A tryptophan, the only one in the target sequence, sat on a helix at one end of the binding site. The target was a Fur-family ferric uptake regulator from Halobacteroidaceae, and the binder was a 94-residue minibinder that met it with two helices. All structures and binding outcomes described here were computed, not measured.

Target sequence: MALKTEKDSKVRGIISDIRWQTDLHLTSQRKVILETLIENSDQHLSVDDIYSLIKEKNDFIGLATIYRNLDLLEELGVVVKRNFDDKSAKYEFIFGDKLKHHHLICESCGKVMEIENFLPDGLKEEVMETKEFQITDYSLQIYGYCKECRSNS

Starting binder: NKRERIRQLKRAVLAQRRTLVKANRKYFKGQLKRLQQQKRRMLKQTKDPELRQKIRRAFFRIIDPVMSRYLDRLQAIFRPFRRPLQIIRRLAQQ

A model of the two together, with the target as the first chain:
């Protein structure tokens, strides 16, 4: 109960920020779709995935409604469509801190891996001291050799 | 009236950001769609499982950095609007 209450509060906070920053009119169906996306924000979801997740909550929202809302959310920068596979499109929730993507890039084979958001200790302070520059955000592209290329050299 | 002026200011700021978001999406969507179509065509003509996997790896190396750049530019679009929207939010709460 305590864990569910904290999760619900965090989800409500994120939706409030989305409403403010996008001027999105929040219908009951749109709220359910947003809750589903936020609760599964570490996953890429197809429309069918979203439909099934909503159905598990004893709600019903038709596929056409889900499609229309995802198109709107993409226009507002809340989700991004990843339909670059051979099959159905998948959507990734990207609002707020989820916009940050950091990559490891193999210089030999070009393999790209995502890594967790991090900042080396003291970097902000050092940059302020040496350049009088205040860091407010960053995106890392880190180059090296993946396991396969490092082992095969 | 002040409340209506605040709403109009917010709408203008959001419309400007929305225009940039749409342009960024259009620019990258075309490139990504073309690459996916090329991948699909090559996989359609290839039955060997090992060669199919090599094709998937090759296109991943091309597509993923493009997708990463798309998301990085989206972040860059949102950031300069953060402070103006905060100021407008405070004015709206008065």
């Amino acid at each position: 109960m305590a864990l569910k209450t904290e999760k619900d509060s965090k989800v409500r906070g994120i939706i409030s920020d989305i409403r403010w920053q996008t001027d999105l009119h929040l219908t009951s169906q749109r709220k359910v779709i947003l809750e589903t996306l936020i609760e599964n924000s570490d996953q890429h979801l197809s429309v069918d995935d979203i439909y099934s997740l909503i159905k598990e909550k004893n709600d019903f929202i038709g596929l056409a409604t889900i499609y229309r809302n995802l198109d709107l959310l993409e226009e507002l920068g809340v989700v991004v469509k990843r339909n670059f596979d051979d099959k159905s499109a998948k959507y990734e929730f990207i609002f707020g801190d989820k916009l940050k993507h950091h990559h490891l890039i193999c210089e030999s084979c070009g393999k790209v891996m995502e890594i967790e958001n991090f900042l080396p200790d003291g970097l902000k302070e050092e940059v302020m001291e040496t350049k009088e520059f205040q860091i407010t955000d960053y995106s890392l592209q880190i180059y090296g050799y993946c396991k396969e290329c490092r082992s095969n050299s | 009236n002040k409340r209506e002026r605040i709403r109009q200011l917010k709408r203008a700021v959001l419309a400007q950001r929305r225009t940039l978001v749409k342009a960024n999406r259009k620019y990258f969507k075309g490139q990504l769609k073309r690459l996916q179509q090329q991948k699909r065509r090559m996989l359609k003509q290839t039955k060997d499982p090992e060669l199919r996997q090599k094709i998937r790896r090759a296109f991943f190396r091309i597509i993923d950095p493009v997708m990463s750049r798309y998301l990085d530019r989206l972040q860059a679009i949102f950031r300069p609007f953060r402070r103006p929207l905060q100021i407008i939010r405070r004015l709206a709460q008065q």

In the starting model, the binder's Lys10, Ile88, Arg89 and Ala92 gathered around that tryptophan, Trp20. The binder's first helix continued past target Glu74 to Phe84, while the second laid Met67, Tyr70 and Leu71 against Val80 on a target strand. Each round made one or two swaps in the template, the best design up to that point.

## Round 1: Arg17Gln and Ser68Gln

With Arg17Gln and Ser68Gln, the predicted affinity of the binder for the target rose. On the first helix, Gln17 kept the arginine's hydrogen bond to the backbone of target Gln21 and added one to its side chain. On the second, Ser68 had scarcely reached target Gln141, whereas the longer glutamine lay against it and formed a hydrogen bond. Either pairing may have helped, and both swaps entered the template.

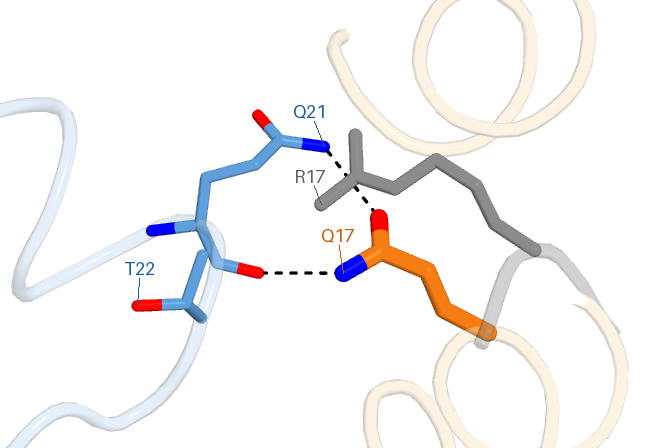
Arg17Gln beside target Gln21 and Thr22, with the old side chain in gray, the new one in orange and target residues in blue. Here and below, any dashes link polar atoms that lie close in one sampled model; a bond that most other predictions lack is treated as absent in the text.

## Round 2: Arg25Pro and Gln75Glu

Introduced together, Arg25Pro and Gln75Glu were a large setback for predicted binding. Arg25 had formed a salt bridge with target Glu74 and rested on Glu75, while Gln75 had hydrogen-bonded to the backbone of target Ile94. The variant could not be placed reliably on the target, so its contacts were unknown. Proline may have distorted the first helix, and glutamate lacks glutamine's hydrogen-bond donor, but the effects could not be separated.

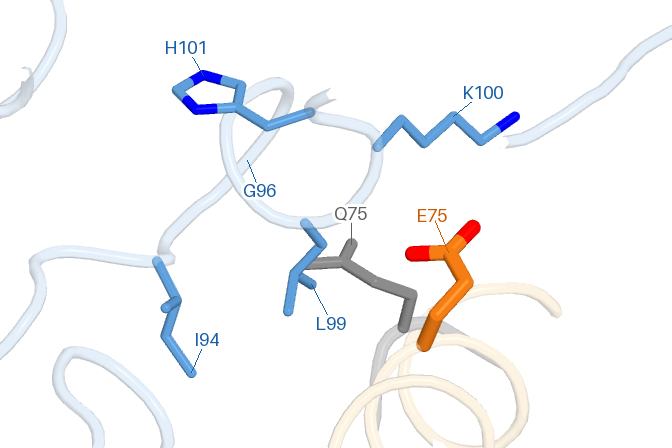
Gln75Glu with target Ile94, Leu99, Lys100 and His101.

## Round 3: Arg89Tyr

With Arg89Tyr, the modelled hold of the binder on the target loosened. Near the end of the second helix, Arg89 had hydrogen-bonded to target Ser16, formed a salt bridge with Asp17 and leaned on Trp20. Tyrosine kept only the tryptophan contact, suggesting that an aromatic ring was a poor substitute for positive charge beside the aspartate.

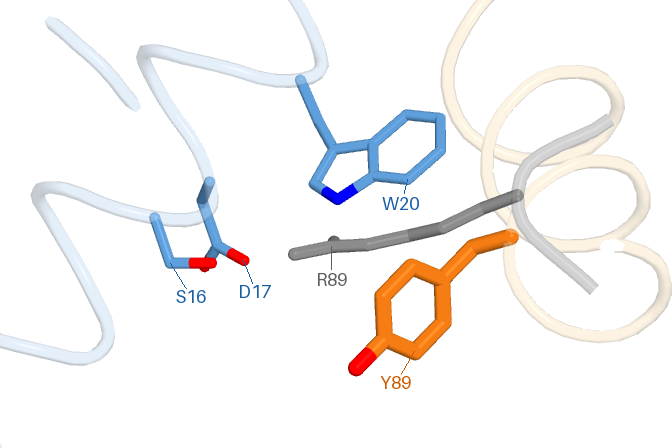
Arg89Tyr with target Ser16, Asp17 and Trp20.

## Round 4: Phe60Leu

As a variant of the template, Phe60Leu was predicted to be a stronger binder. On the second helix, Phe60 had lain against target Phe84, Ile105, Glu107 and Tyr143, and leucine retained all but Glu107. The binder's Arg61 also settled against Tyr143, although its Arg56 lost a salt bridge to target Asp86. The smaller side chain may have fitted this largely nonpolar patch more easily. The swap was carried forward.

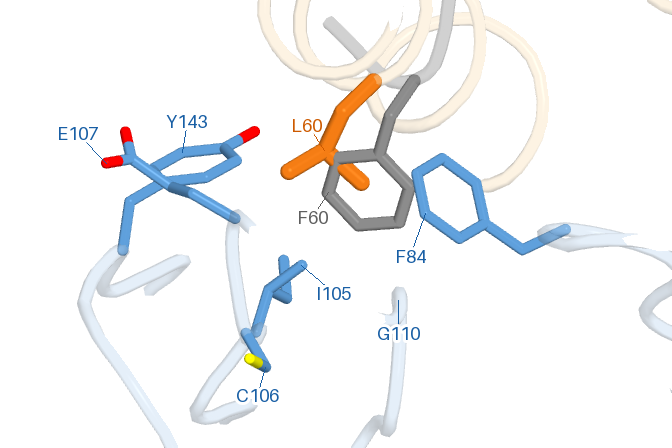
Phe60Leu among target Phe84, Ile105, Glu107 and Tyr143.

## Round 5: Gln17Leu and Arg25Thr

Compared with the template, the binder carrying Gln17Leu and Arg25Thr showed essentially no change in computed affinity. Leu17 gave up the hydrogen bonds to target Gln21, and Thr25 lost the salt bridge and packing at target Glu74 and Glu75. New contacts, from the binder's Lys10 to the Trp20 backbone and from its Ile63 and Met67 to Phe84, may have compensated. Neither swap was kept.

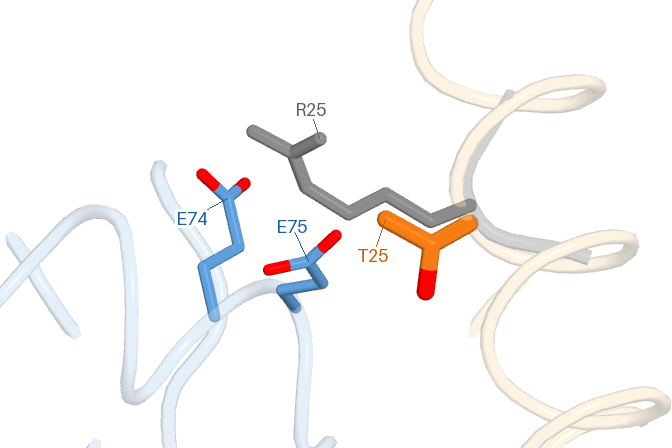
Arg25Thr beside target Glu74 and Glu75.

## Round 6: Phe81Leu

The Phe81Leu variant, modelled with the target, seemed no different as a binder. Both side chains at this second-helix position only grazed target Gln21, so there was apparently little to gain or lose. The template kept its phenylalanine.

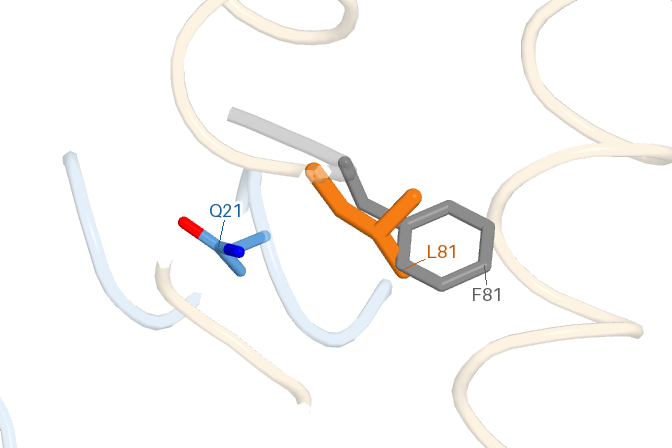
Phe81Leu near target Gln21.

## Round 7: Arg61Leu

With Arg61Leu, predicted affinity fell. Arg61 had reached from the second helix to form a salt bridge with target Glu107 and lie against Tyr143. Leucine made no lasting contact, and the neighbouring Leu60 also lost touch with Tyr143. A new salt bridge between the binder's Arg79 and target Asp137 apparently did not make up for removing the long, charged side chain.

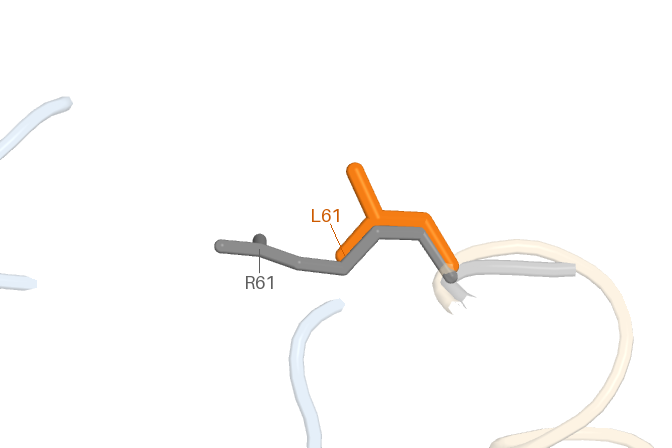
Arg61Leu, with the old binder laid onto the new pose and no target residue near enough to draw.

## Round 8: Arg56Glu and Leu74Ala

Introduced into the second helix, Arg56Glu and Leu74Ala were about neutral for predicted binding. Arg56 had only brushed target Phe84, and glutamate found no consistent partner. Leu74 had rested on target Gly77, whereas alanine just skimmed Val80 and Ile94. Gains elsewhere, including a hydrogen bond from the binder's Gln68 to target His103, may have offset the lost packing. The template was unchanged.

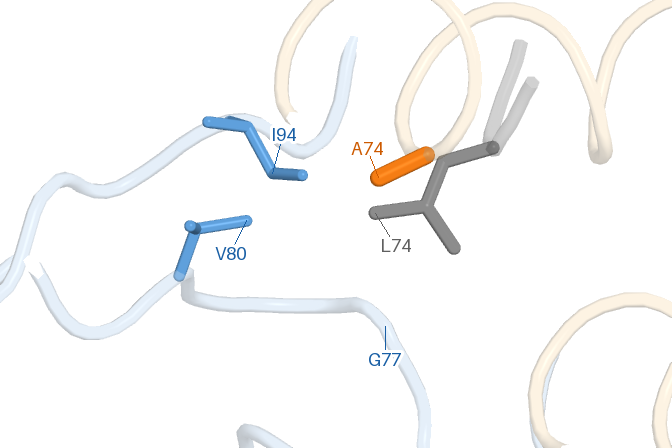
Leu74Ala with target Gly77, Val80 and Ile94.

## Round 9: Lys44Ala

With Lys44Ala, the binder's computed hold on the target stayed much the same. Neither residue at this first-helix position engaged the target consistently, which probably explained the tolerance. The swap was not adopted.

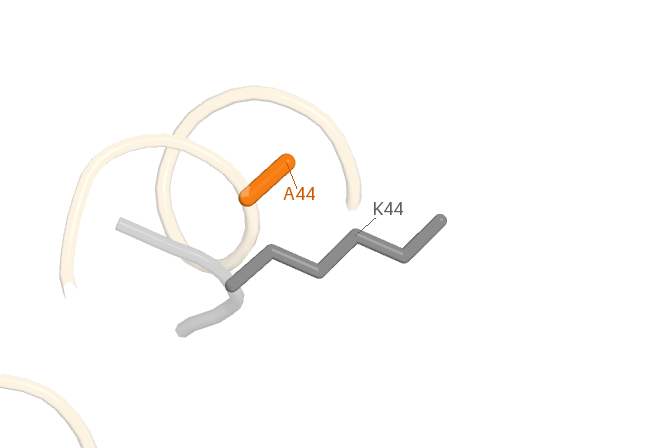
Lys44Ala, with no target residue near enough to draw.

## Round 10: Met67Gln and Arg89Ile

The variant with Met67Gln and Arg89Ile was predicted to be a weaker binder than the template. Gln67 preserved methionine's packing against target Val80 and Arg82 and added a hydrogen bond to the Lys81 backbone. Ile89 still touched target Trp20 but lost the polar links to Ser16 and Asp17, and the binder's Lys10 lost its contacts with Trp20 and Asp23. The resemblance to round 3 pointed to position 89, although a cost from Gln67 could not be excluded.

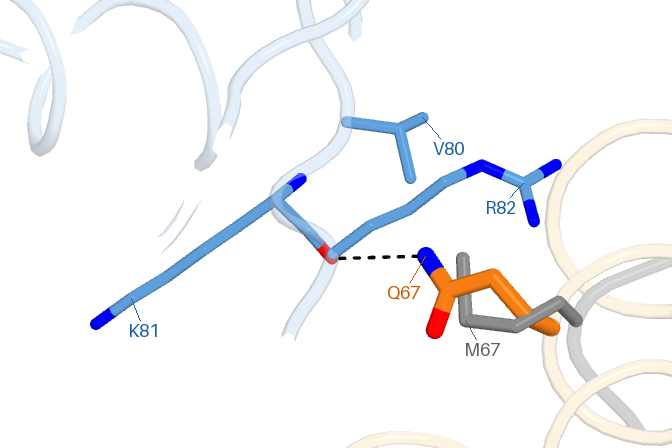
Met67Gln against target Val80, Lys81 and Arg82.

## Round 11: Leu85Lys and Arg89Thr

Relative to the template, the binder carrying Leu85Lys and Arg89Thr showed a large loss of predicted affinity. On the second helix, Leu85 had lain against target Gln21 while its backbone hydrogen-bonded to Trp20, one turn from Arg89. No dependable model of the new complex emerged. Removing the arginine while making its nonpolar neighbour charged may have disrupted this end of the interface.

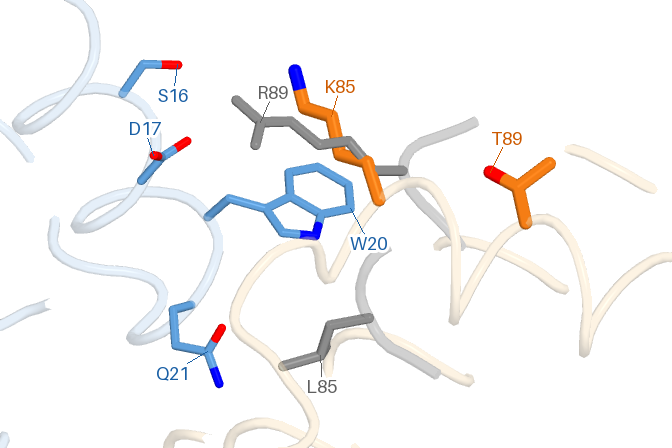
Leu85Lys and Arg89Thr laid onto the earlier design's pose, with target Ser16, Asp17, Trp20 and Gln21.

## Round 12: Asp64Leu and Ile88Met

Modelled in complex, the variant with Asp64Leu and Ile88Met appeared to be a weaker binder. On the second helix, Asp64 had formed a salt bridge with target Arg82 and a hydrogen bond with Tyr143. Leucine offered only packing, against target Phe84, Ile105 and Tyr143, while Met88 largely lost the isoleucine's contact with Trp20. The missing charge, the poorer fit at the tryptophan or both could have been responsible.

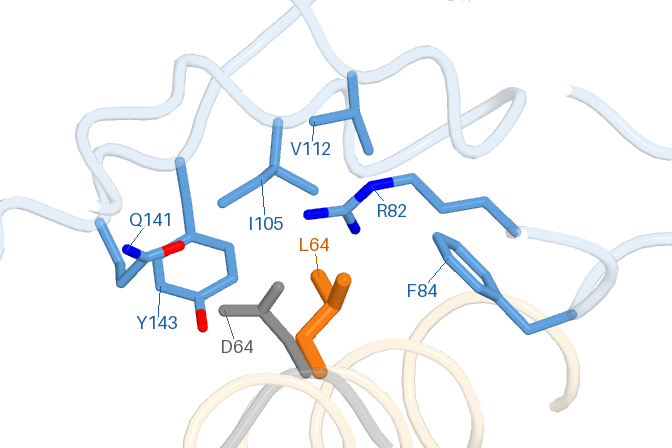
Asp64Leu among target Arg82, Phe84, Ile105 and Tyr143.

## Round 13: Arg25Leu and Asp64Glu

With Arg25Leu and Asp64Glu, computed affinity rose. Leu25 lost the salt bridge to target Glu74 but still lay against Glu74 and Glu75. Glu64 kept the salt bridge with target Arg82 and the contact with Ile105, trading the Tyr143 hydrogen bond for packing against Gln141. Nearby, the binder's Ile63 and Met67 gained contact with target Phe84. The longer acid may have improved the local fit while preserving the charge pair, though neither swap was tested alone. Both entered the template.

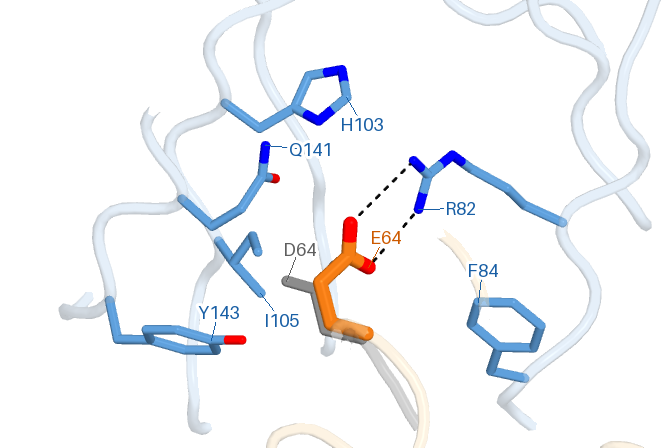
Asp64Glu among target Arg82, Ile105, Gln141 and Tyr143.

## Round 14: Val21Ile and Ala92His

Introduced into this binder, Val21Ile and Ala92His were roughly neutral for modelled binding. On the first helix, Val21 had sat against target Leu76, whereas isoleucine made only glancing contact with Glu75, Leu76 and Gly77. At the end of the second, His92 rested on target Trp20 as alanine had. The added bulk brought no evident benefit and was not retained.

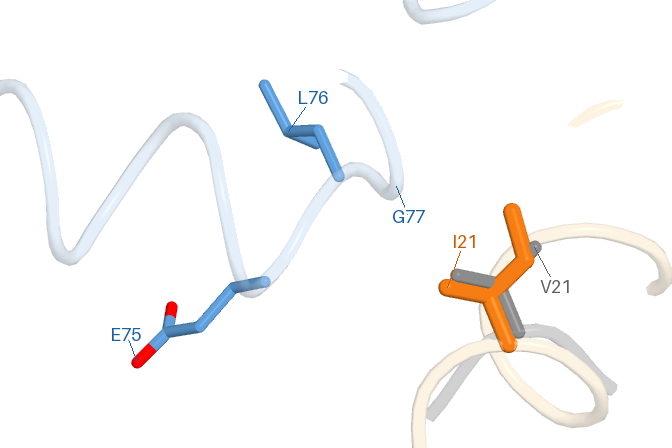
Val21Ile near target Glu75, Leu76 and Gly77.

## Round 15: Lys29Gln and Lys39Gln

With Lys29Gln and Lys39Gln, the predicted hold on the target hardly changed. On the first helix, Lys29 had formed a salt bridge with target Glu74, and Lys39 a hydrogen bond to the Phe84 backbone. The glutamines scarcely reached those partners, and the binder's Gln53 also lost its bonds to the backbone of target Glu107 and Ser108. These polar links perhaps added little because water competed for them. The lysines stayed.

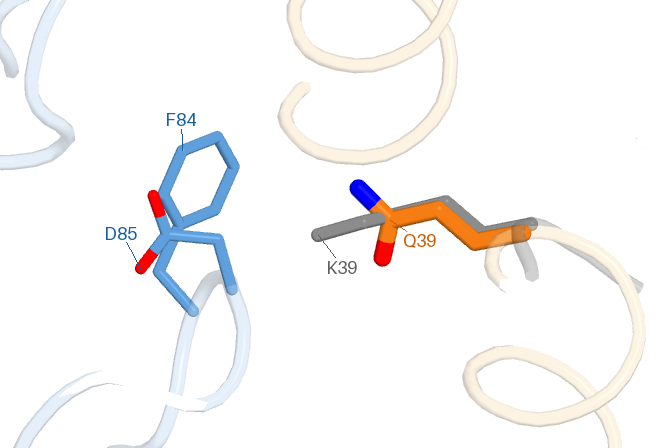
Lys39Gln beside target Phe84 and Asp85.

## Round 16: Lys10His and Val21Ile

The variant with Lys10His and Val21Ile was computed to bind about as well as the template. His10 remained against target Trp20 and exchanged lysine's salt bridge with Asp23 for a hydrogen bond to the Trp20 backbone, possibly an even trade. Ile21 again touched the target only lightly. Neither swap was carried forward.

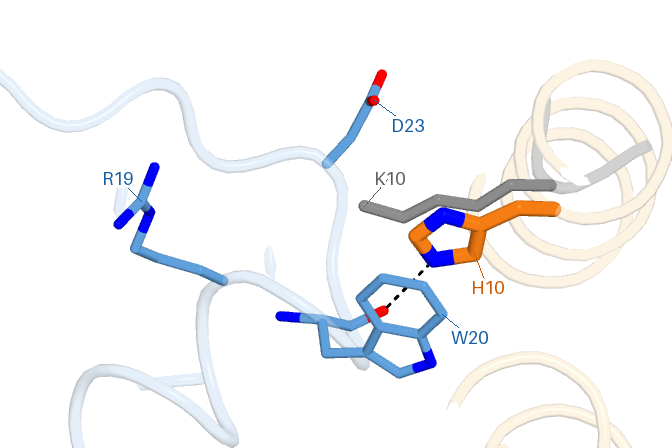
Lys10His with target Arg19, Trp20 and Asp23.

## Round 17: Phe78Lys

Against the template, the binder carrying Phe78Lys showed no appreciable change in predicted affinity. From the second helix, Phe78 had pressed against target Gln21 and Gly77, whereas lysine hydrogen-bonded to the Gly77 backbone. A polar contact could apparently stand in for aromatic packing here, but the template kept Phe78.

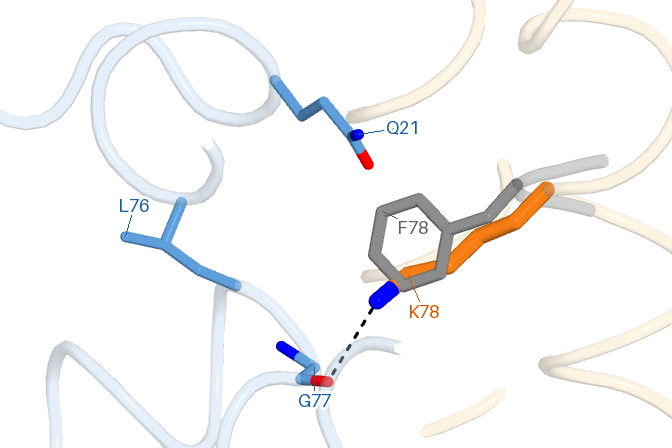
Phe78Lys with target Gln21, Leu76 and Gly77.

## Round 18: Arg89Lys

The Arg89Lys variant, modelled with the target, seemed about equally effective as a binder. Lysine kept the contact with target Trp20 but not the bonds to Ser16 and Asp17. Tyrosine had lost the same bonds and fared worse, so the contacts alone did not explain the result. Positive charge near Asp17 may have been enough without a steady salt bridge. Arg89 was retained.

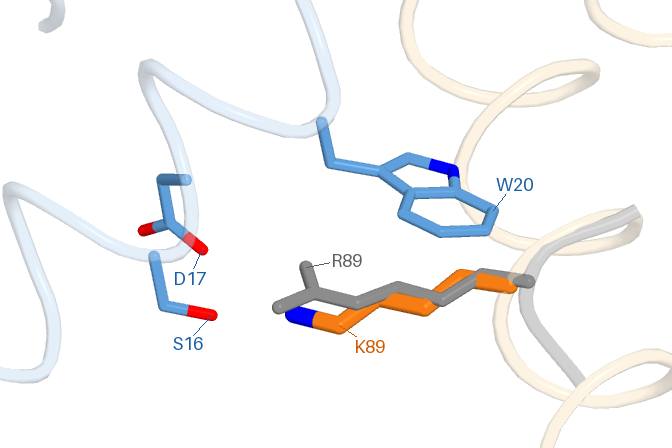
Arg89Lys with target Ser16, Asp17 and Trp20.

## The resulting design

The best design emerged in round 13 and carried Arg17Gln, Arg25Leu, Phe60Leu, Asp64Glu and Ser68Gln. It was predicted to bind far better than the starting binder, and its interface was modelled with confidence.

Final binder: NKRERIRQLKRAVLAQQRTLVKANLKYFKGQLKRLQQQKRRMLKQTKDPELRQKIRRAFLRIIEPVMQRYLDRLQAIFRPFRRPLQIIRRLAQQ

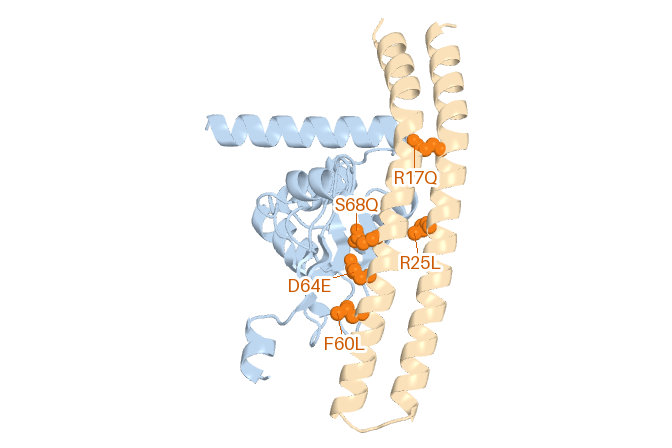
The whole final complex, with the target in pale blue, the binder in pale orange and the side chains that differ from the start as orange spheres.

Along the target's strands, the predictions favored nonpolar packing interspersed with complementary charges. Binder position 60 did better with leucine than phenylalanine beside target Ile105, and position 61 with arginine than leucine opposite Glu107. Paired swaps also supported an acid at 64 facing target Arg82, glutamines at 17 and 68 reaching Gln21 and Gln141, and leucine at 25, where charge appeared dispensable. The binder's Met67, Tyr70 and Leu71 covered target Val80 in both the starting and final designs, though none was varied alone.

At target Trp20, the predictions favored a long, positive side chain at binder position 89 and, less certainly, keeping Leu85 and Ile88. They argued against uncharged replacements at 61 or 89 and, on the evidence of paired swaps only, against proline at 25, leucine at 64, glutamate at 75 and lysine at 85. Binder positions 10, 21, 29, 39, 44, 56, 74, 78, 81 and 92 tolerated the swaps tried, with little effect on predicted binding.